Q: A tryptophan stands out on this mostly helical site of ArcR, an HTH-type transcriptional regulator from Staphylococcus simiae. How does an 83-residue minibinder meet it?

The target: MQCNHSLAQCVHYVPIFKNLSDYLLTNIKQYLTSLHLAKNEFVYQEGDLANKLYIVNSGQIHIFRLSEDGHEQLVRILKPGDFIGEWDIFDNEDTFHQDFARVIKPTDLCVLEQQHFNTFLLNNPSVAINIIREMAHRLNQADQMLLTLSSQEVMDRLVYYLLSIKDQSLIIHLPMSRKDLASYLGTSPETLSRRFKVLVQNKIIQVHKPTIIEIINLQQLQNYLNH

The starting binder: DLYKYYLKIEGMYLMLAFLLKKILENLDSDSDEFDEEDEKEFEEFVEKFKKKYGFDEEESKELKKKQDNFWDLVSEIKKRLKK

Predicted complex (target, then binder):
Amino acid sequence: MQCNHSLAQCVHYVPIFKNLSDYLLTNIKQYLTSLHLAKNEFVYQEGDLANKLYIVNSGQIHIFRLSEDGHEQLVRILKPGDFIGEWDIFDNEDTFHQDFARVIKPTDLCVLEQQHFNTFLLNNPSVAINIIREMAHRLNQADQMLLTLSSQEVMDRLVYYLLSIKDQSLIIHLPMSRKDLASYLGTSPETLSRRFKVLVQNKIIQVHKPTIIEIINLQQLQNYLNH
Amino acid sequence: DLYKYYLKIEGMYLMLAFLLKKILENLDSDSDEFDEEDEKEFEEFVEKFKKKYGFDEEESKELKKKQDNFWDLVSEIKKRLKK
């Protein structure tokens, strides 16, 4: 017997399932499994078979690729409610991961196998339309990132990022090194450092440690985005 | 790189949205299947996307696999909606 309390919560809180009836939630719950990973463990590695949908219940995941020189290039950060594997889960043939997924703190996932998801959709076609709509909605984050990456200004990218990871507190704990953040934002560590210095000099942020940042003036930080 | 990564996700989002729109436009239809014009429109949509963003041959092969899988899945869902 496994304790399945987290599975019950996963089904009710995950946006792609949020509008399902209790009957349908019970139906799909029988296909879900729990996965708990400790810090620095891998959800998957490059070359692993890609046939599952992973839904973050709690914790945080880094998706990264290795560059030619072996450095990690951060591609995506997943927070509770996010999912990965959505496009591989629709494939009819074996596909393989081309990146790495590592947890950066204790993380609970709900795992759904491709064949079970496809069977559920085909057996519930009217509901499948709503699930597909919600998945497409959740995937539109690509528009936001494409706009960010097309920006000429590194400061704009940095500000977008800091605002995206702040929570209700004004203290930001970066989930990666400054070097990794520079890679994620498509800039050099030196350029990133200069942009941090501008924000510090203007009393918009304060840096307590390399990965611990306090927002001093949220309104001025937001003003960089040219609302 | 990151740009290409998100561009592929954008393409997949747009393909799903296109097919969803076709289903919703045809909900009152007597037909439970997409016709040849629907398939042609979908293929033209995907070709315009590939041309707009300069997909190379390898990227186009990868996108074609997704295109075919989405077409097959959504077509079967549409067929079952009339059941």

A: The binder's M12, L16 and F70 rest against that tryptophan, W87. Helix 1 of the binder also reaches the target's V75 and L146, while helix 3 covers F90, L122 and P125. All structures and outcomes here are predictions, with no measured affinities behind them.

Q: Take Y3H+Y5Q+Y6K+L20Y. The binder's Y3 touches target L146, Y5 touches R65 and V75, and L20 meets I129 and R133. Y6 lies across A142, M145, L146 and L149 and hydrogen-bonds to the V75 backbone.

A: This mutant ranks far worse than the start, with no reliable placement on the target. Putting a charged lysine on Y6's hydrophobic patch is a plausible cause, but the swaps cannot be separated.

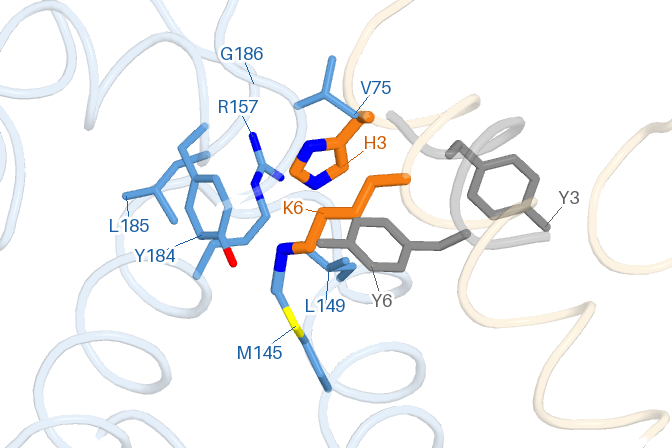
Y6K and Y3H near target V75, M145 and L149, with old side chains gray, new ones orange and target residues blue. Each close-up shows one of several predicted models, with close polar atoms joined by dashes; the discussion ignores those that don't recur across predictions.

Q: What about Y5W+N69S+F70Y+I77V? Besides the binder's Y5, this changes N69, hydrogen-bonded to target D91; F70, on W87 and F90; and I77, on P125 and A128.

A: The predicted loss is large, and the model finds no convincing bound arrangement. Serine may fall short of D91, or tyrosine's hydroxyl may suit the aromatic patch poorly, but neither is tested alone.

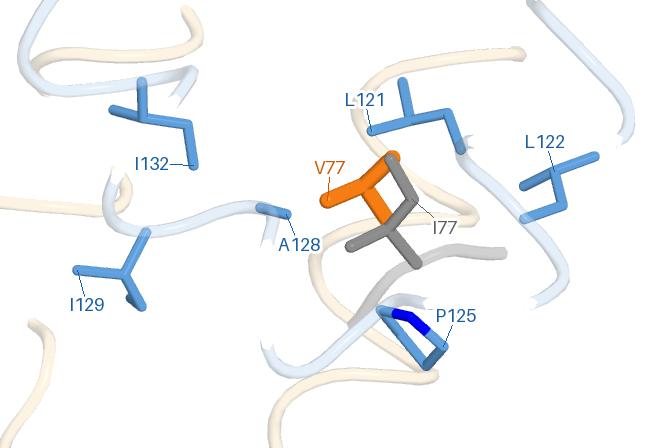
I77V beside target P125, A128 and I129.

Q: In Y3F+L7F+L24I+E76D, the binder's Y3 and L7 start against target L146, L24 grazes R133, and E76 leans on L122. How does it fare?

A: It ranks far worse. Although each swap keeps much of the old chemistry, the binder's position becomes uncertain, leaving no contacts to explain why.

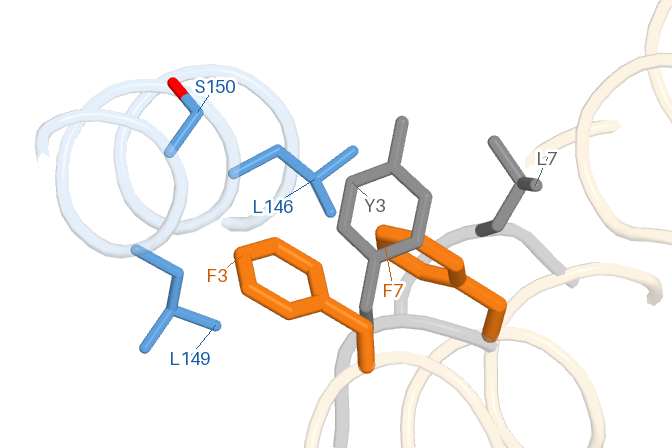
Y3F and L7F near target L146, L149 and S150.

Q: And L14P alone? The binder's L14 has no consistent contact with the target.

A: The predicted effect is strongly negative, again without a dependable docking position. Proline lacks the backbone NH that a helix needs for hydrogen bonding, so it probably distorts helix 1.

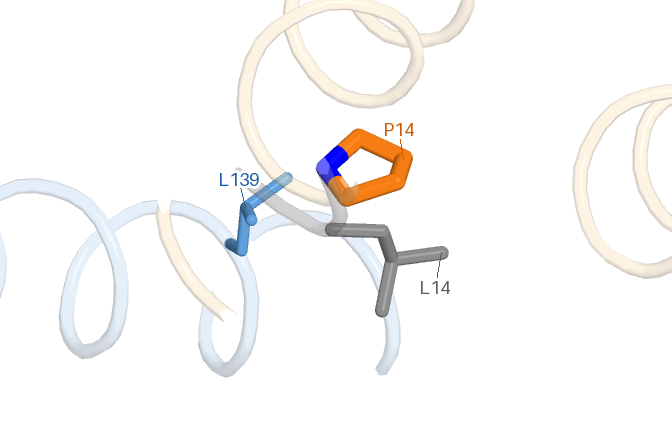
L14P near target L139.

Q: Consider L73F+K78Y. The binder's L73 sits on target F90 and L122, while K78 makes no lasting contact.

A: The modelled interface improves, and this mutant becomes the best design so far. F73 keeps both partners and adds L121, while Y78 stays off the target. The binder's L16 gains F90 and M135 and its I77 gains L122, though L20 loses I129. The larger ring may fill this hydrophobic patch better, but a contribution from K78Y cannot be excluded.

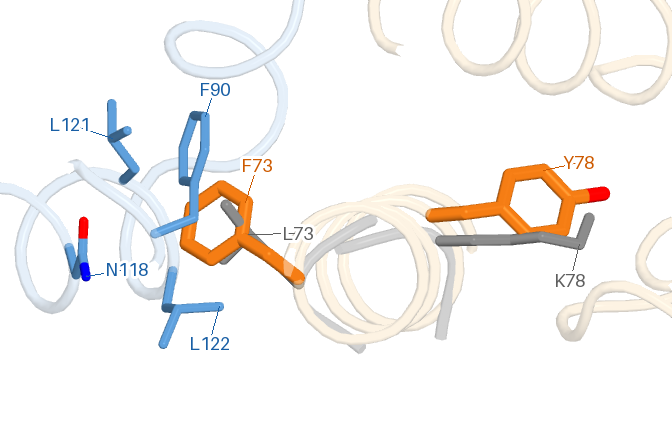
L73F and K78Y, with target F90, N118, L121 and L122.

Q: Building on that, what does K8N+I9L+F70E+L81I do? The binder's K8 has no regular partner, I9 brushes target A142, F70 rests on F90, and L81 covers P125, S126 and I129.

A: It ranks far worse than the best design so far and cannot be placed with confidence. F70E is a likely suspect, since it puts a carboxylate against an aromatic ring near the target's acidic D88 and D91, but the other swaps may matter too.

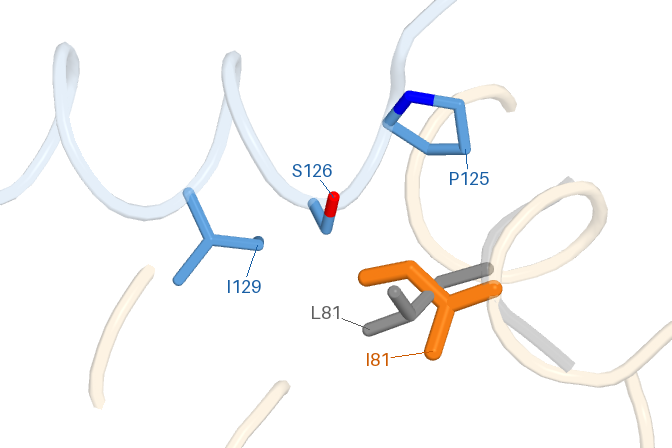
L81I laid onto the earlier design's pose, beside target P125, S126 and I129.

Q: Suppose I9L is made by itself, replacing the binder isoleucine that skims target A142.

A: That gives a predicted gain and is carried forward. L9 only grazes the target's R76 and E86, but the binder's L2 now meets Y184 and its Y5 meets R76. Leucine favors a helix more than isoleucine does, so it may help seat helix 1.

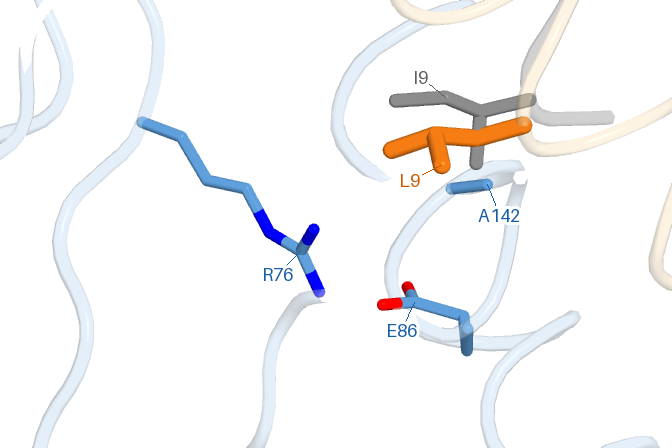
I9L with target R76, E86 and A142.

Q: Next is E10A+Y13K. The binder's E10 touches target L139 and L146, close to the like charge of D143. Y13 now hydrogen-bonds to E86 and lies against it, M135, R138 and L139.

A: The mutant ranks worse. A10 and K13 each make only glancing contact with D143. Elsewhere the binder's L2 loses Y184, Y3 loses L146, and Y6 loses its bond to the V75 backbone. Any relief of charge repulsion seems outweighed by lost packing, though neither swap can be blamed alone.

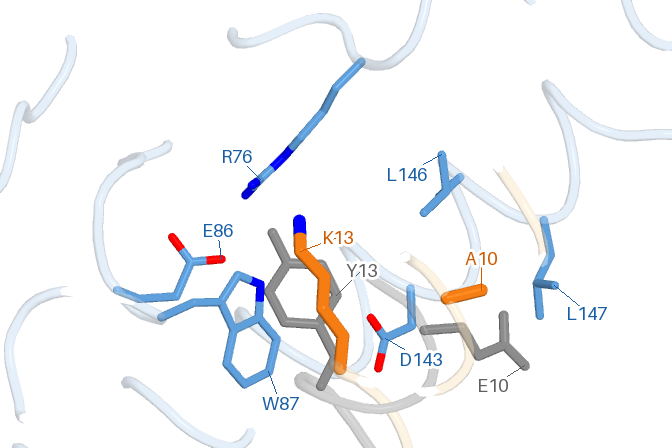
Y13K and E10A, with the old binder laid onto the new pose, near target E86, W87, D143 and L146.

Q: In the best design so far, the binder's L14 rests on target L139. What does L14P do in this setting?

A: The modelled interface deteriorates sharply. P14 has no stable contact. The binder's Y6 picks up R76, but L2 leaves V75 and L149, and Y5 leaves R76. Changes so far from the swap fit a distorted helix 1.

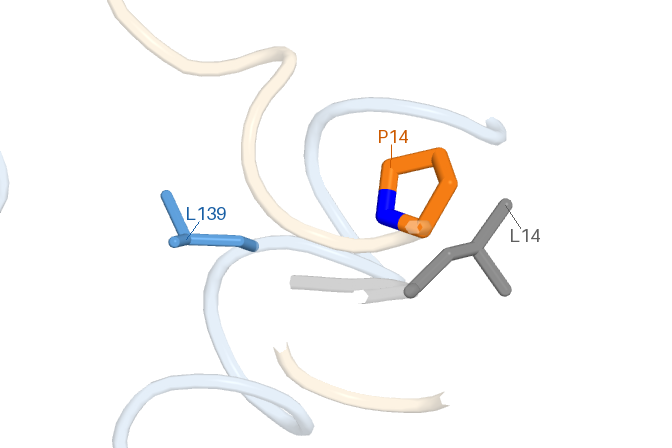
L14P and target L139.

Q: How about Y3H alone, where the binder's tyrosine lies on target L146 and L149?

A: The predicted effect is negative. H3 merely brushes S150. The binder's Y13 gains A136 and N140 but loses its bond to E86, while Y5 loses R76 and E10 loses L139. A smaller, more polar ring probably covers the leucines less well.

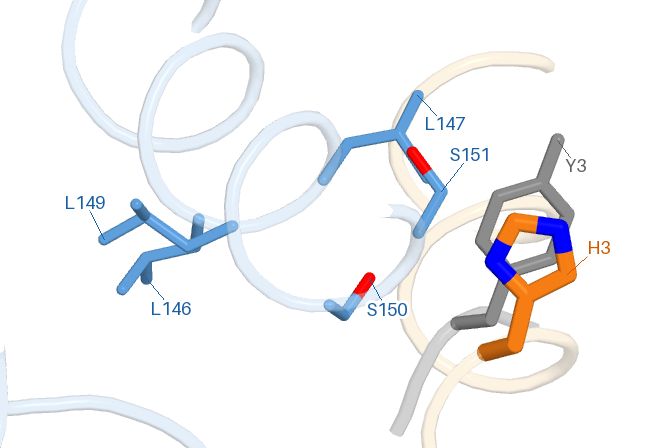
Y3H near target L146, L149 and S150.

Q: L2H+Y3W changes that same tyrosine along with the binder's L2, which touches target V75, L149 and Y184. What follows?

A: It ranks worse. H2 keeps V75 and L149 and hydrogen-bonds to the S183 backbone, but gives up Y184. W3 holds only L146, and the binder's E10 loses L139. The new bond apparently does not repay the lost packing, and a bigger ring need not fit better.

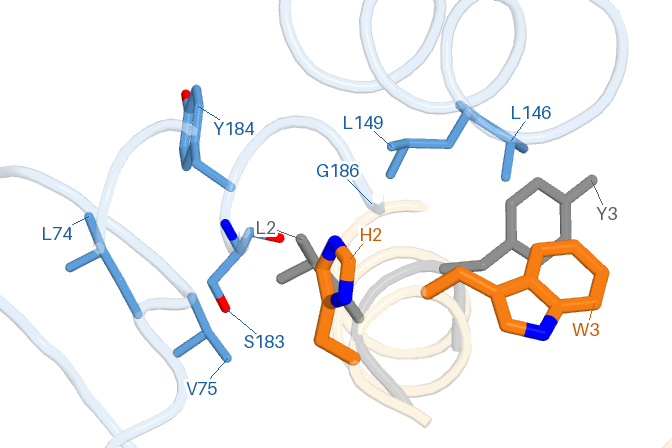
L2H and Y3W among target V75, L146, L149, S183 and Y184.

Q: Now Y5W+L9F+K66E+V74L. The binder's Y5 lies on target V75 and R76, L9 grazes R76 and E86, and V74 grazes I132. K66 forms salt bridges with D88 and D91 and hydrogen-bonds to the W87 backbone.

A: The result is a predicted loss. W5 sits on R65 and V75, F9 reaches W87, and L74 still just brushes I132. E66 loses the lysine's bonds and brings a like charge near D91. That reversal is a likely cost, although the binder's L2 and Y6 also shed contacts.

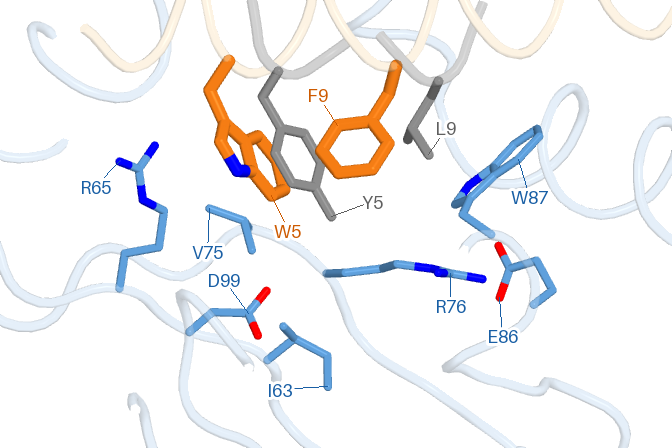
Y5W and L9F near target R65, V75, R76 and W87.

Q: What of I23Y+L63M? The binder's I23 rests on target I129, and L63 lightly touches W87.

A: The modelled interface deteriorates. Y23 stays on I129 and M63 has no consistent partner. The binder's I77 gains I129 while Y5 loses R76. These small shifts do not clearly explain the result.

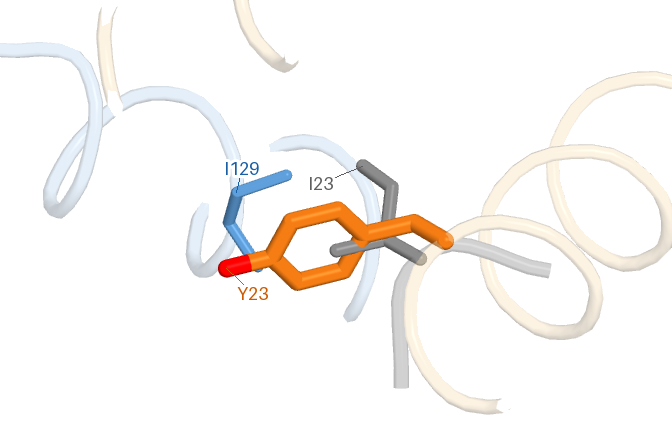
I23Y against target I129.

Q: Take K8F+Y13K+E62K+I77V. The binder's K8 now lies on target W87, which E62 grazes. Y13 has its bond to E86 and its packing around M135 and L139, and I77 covers L122, P125 and A128.

A: This mutant ranks better and takes over as the best design so far. K13 lies along W87 and A136 and forms a salt bridge with D143. K62 hydrogen-bonds to Q98, V77 trades L122 for I129, and F8 has no steady partner. The binder's Y6 gains L149, though L2 loses V75 and L149 and Y5 loses R76. The new polar pairings may help, but Y13K and I77V each appeared in a losing mutant too, so only the combination earns credit.

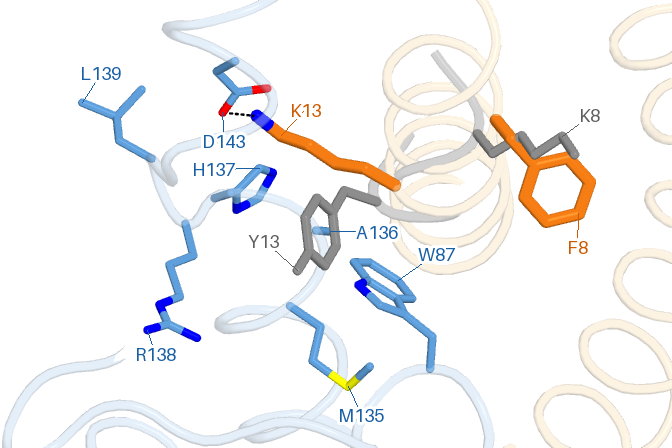
Y13K and K8F near target W87, A136 and D143.

Q: And L81V, where the binder's leucine spans target P125, S126 and I129?

A: The predicted loss is large. V81 keeps P125 and I129 but loses S126. The binder's L2, K13 and L20 gain contacts, while K66 loses its bond to the W87 backbone. Valine's shorter, beta-branched side chain may fit poorly here and let the binder shift.

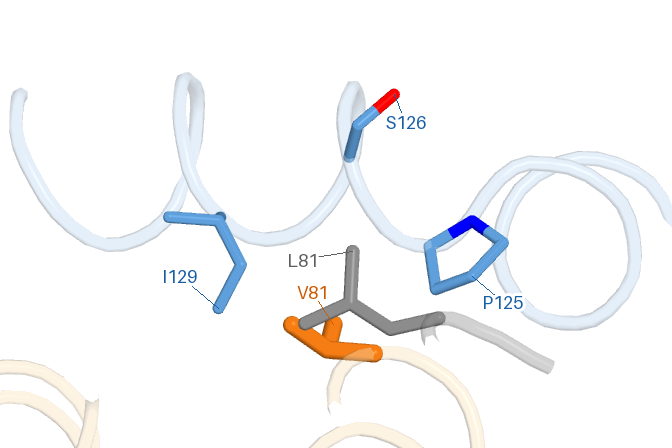
L81V beside target P125, S126 and I129.

Q: Which design comes out on top?

A: The one carrying K8F+I9L+Y13K+E62K+L73F+I77V+K78Y. It ranks far better than the start, and its interface is predicted with confidence.

Its sequence: DLYKYYLFLEGMKLMLAFLLKKILENLDSDSDEFDEEDEKEFEEFVEKFKKKYGFDEEESKKLKKKQDNFWDFVSEVYKRLKK

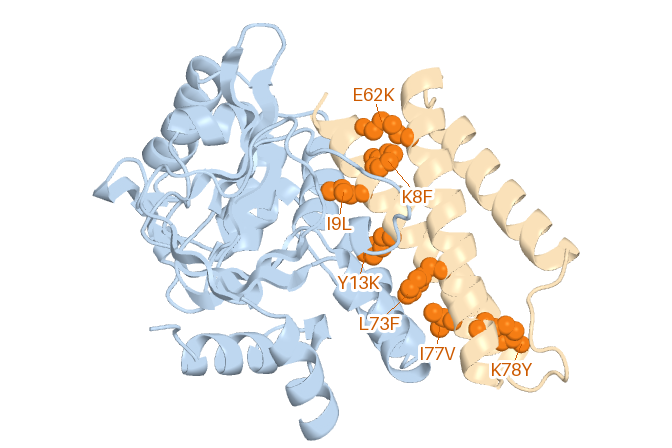
The whole final complex, with the target pale blue, the binder pale orange and side chains that differ from the start as orange spheres.

Q: So what does this target want from a binder?

A: The predictions favor hydrophobic coverage edged with matching charges. On binder helix 1, that means Y3 on target L146, Y6 across M145, L146 and L149 with its bond to the V75 backbone, leucine at 9, and M12 and L16 on W87. On helix 3, it means F70 and F73 around target F90, with F73 reaching L121 and L122, and L81 over P125, S126 and I129. Binder lysines at 66 and, in the right company, at 13 pair with the target's D88, D91 and D143.

Single swaps argue against proline at binder position 14, histidine at 3 and valine at 81. Combined swaps suggest, less firmly, avoiding a charge at 6 and acidic side chains at 66 or 70.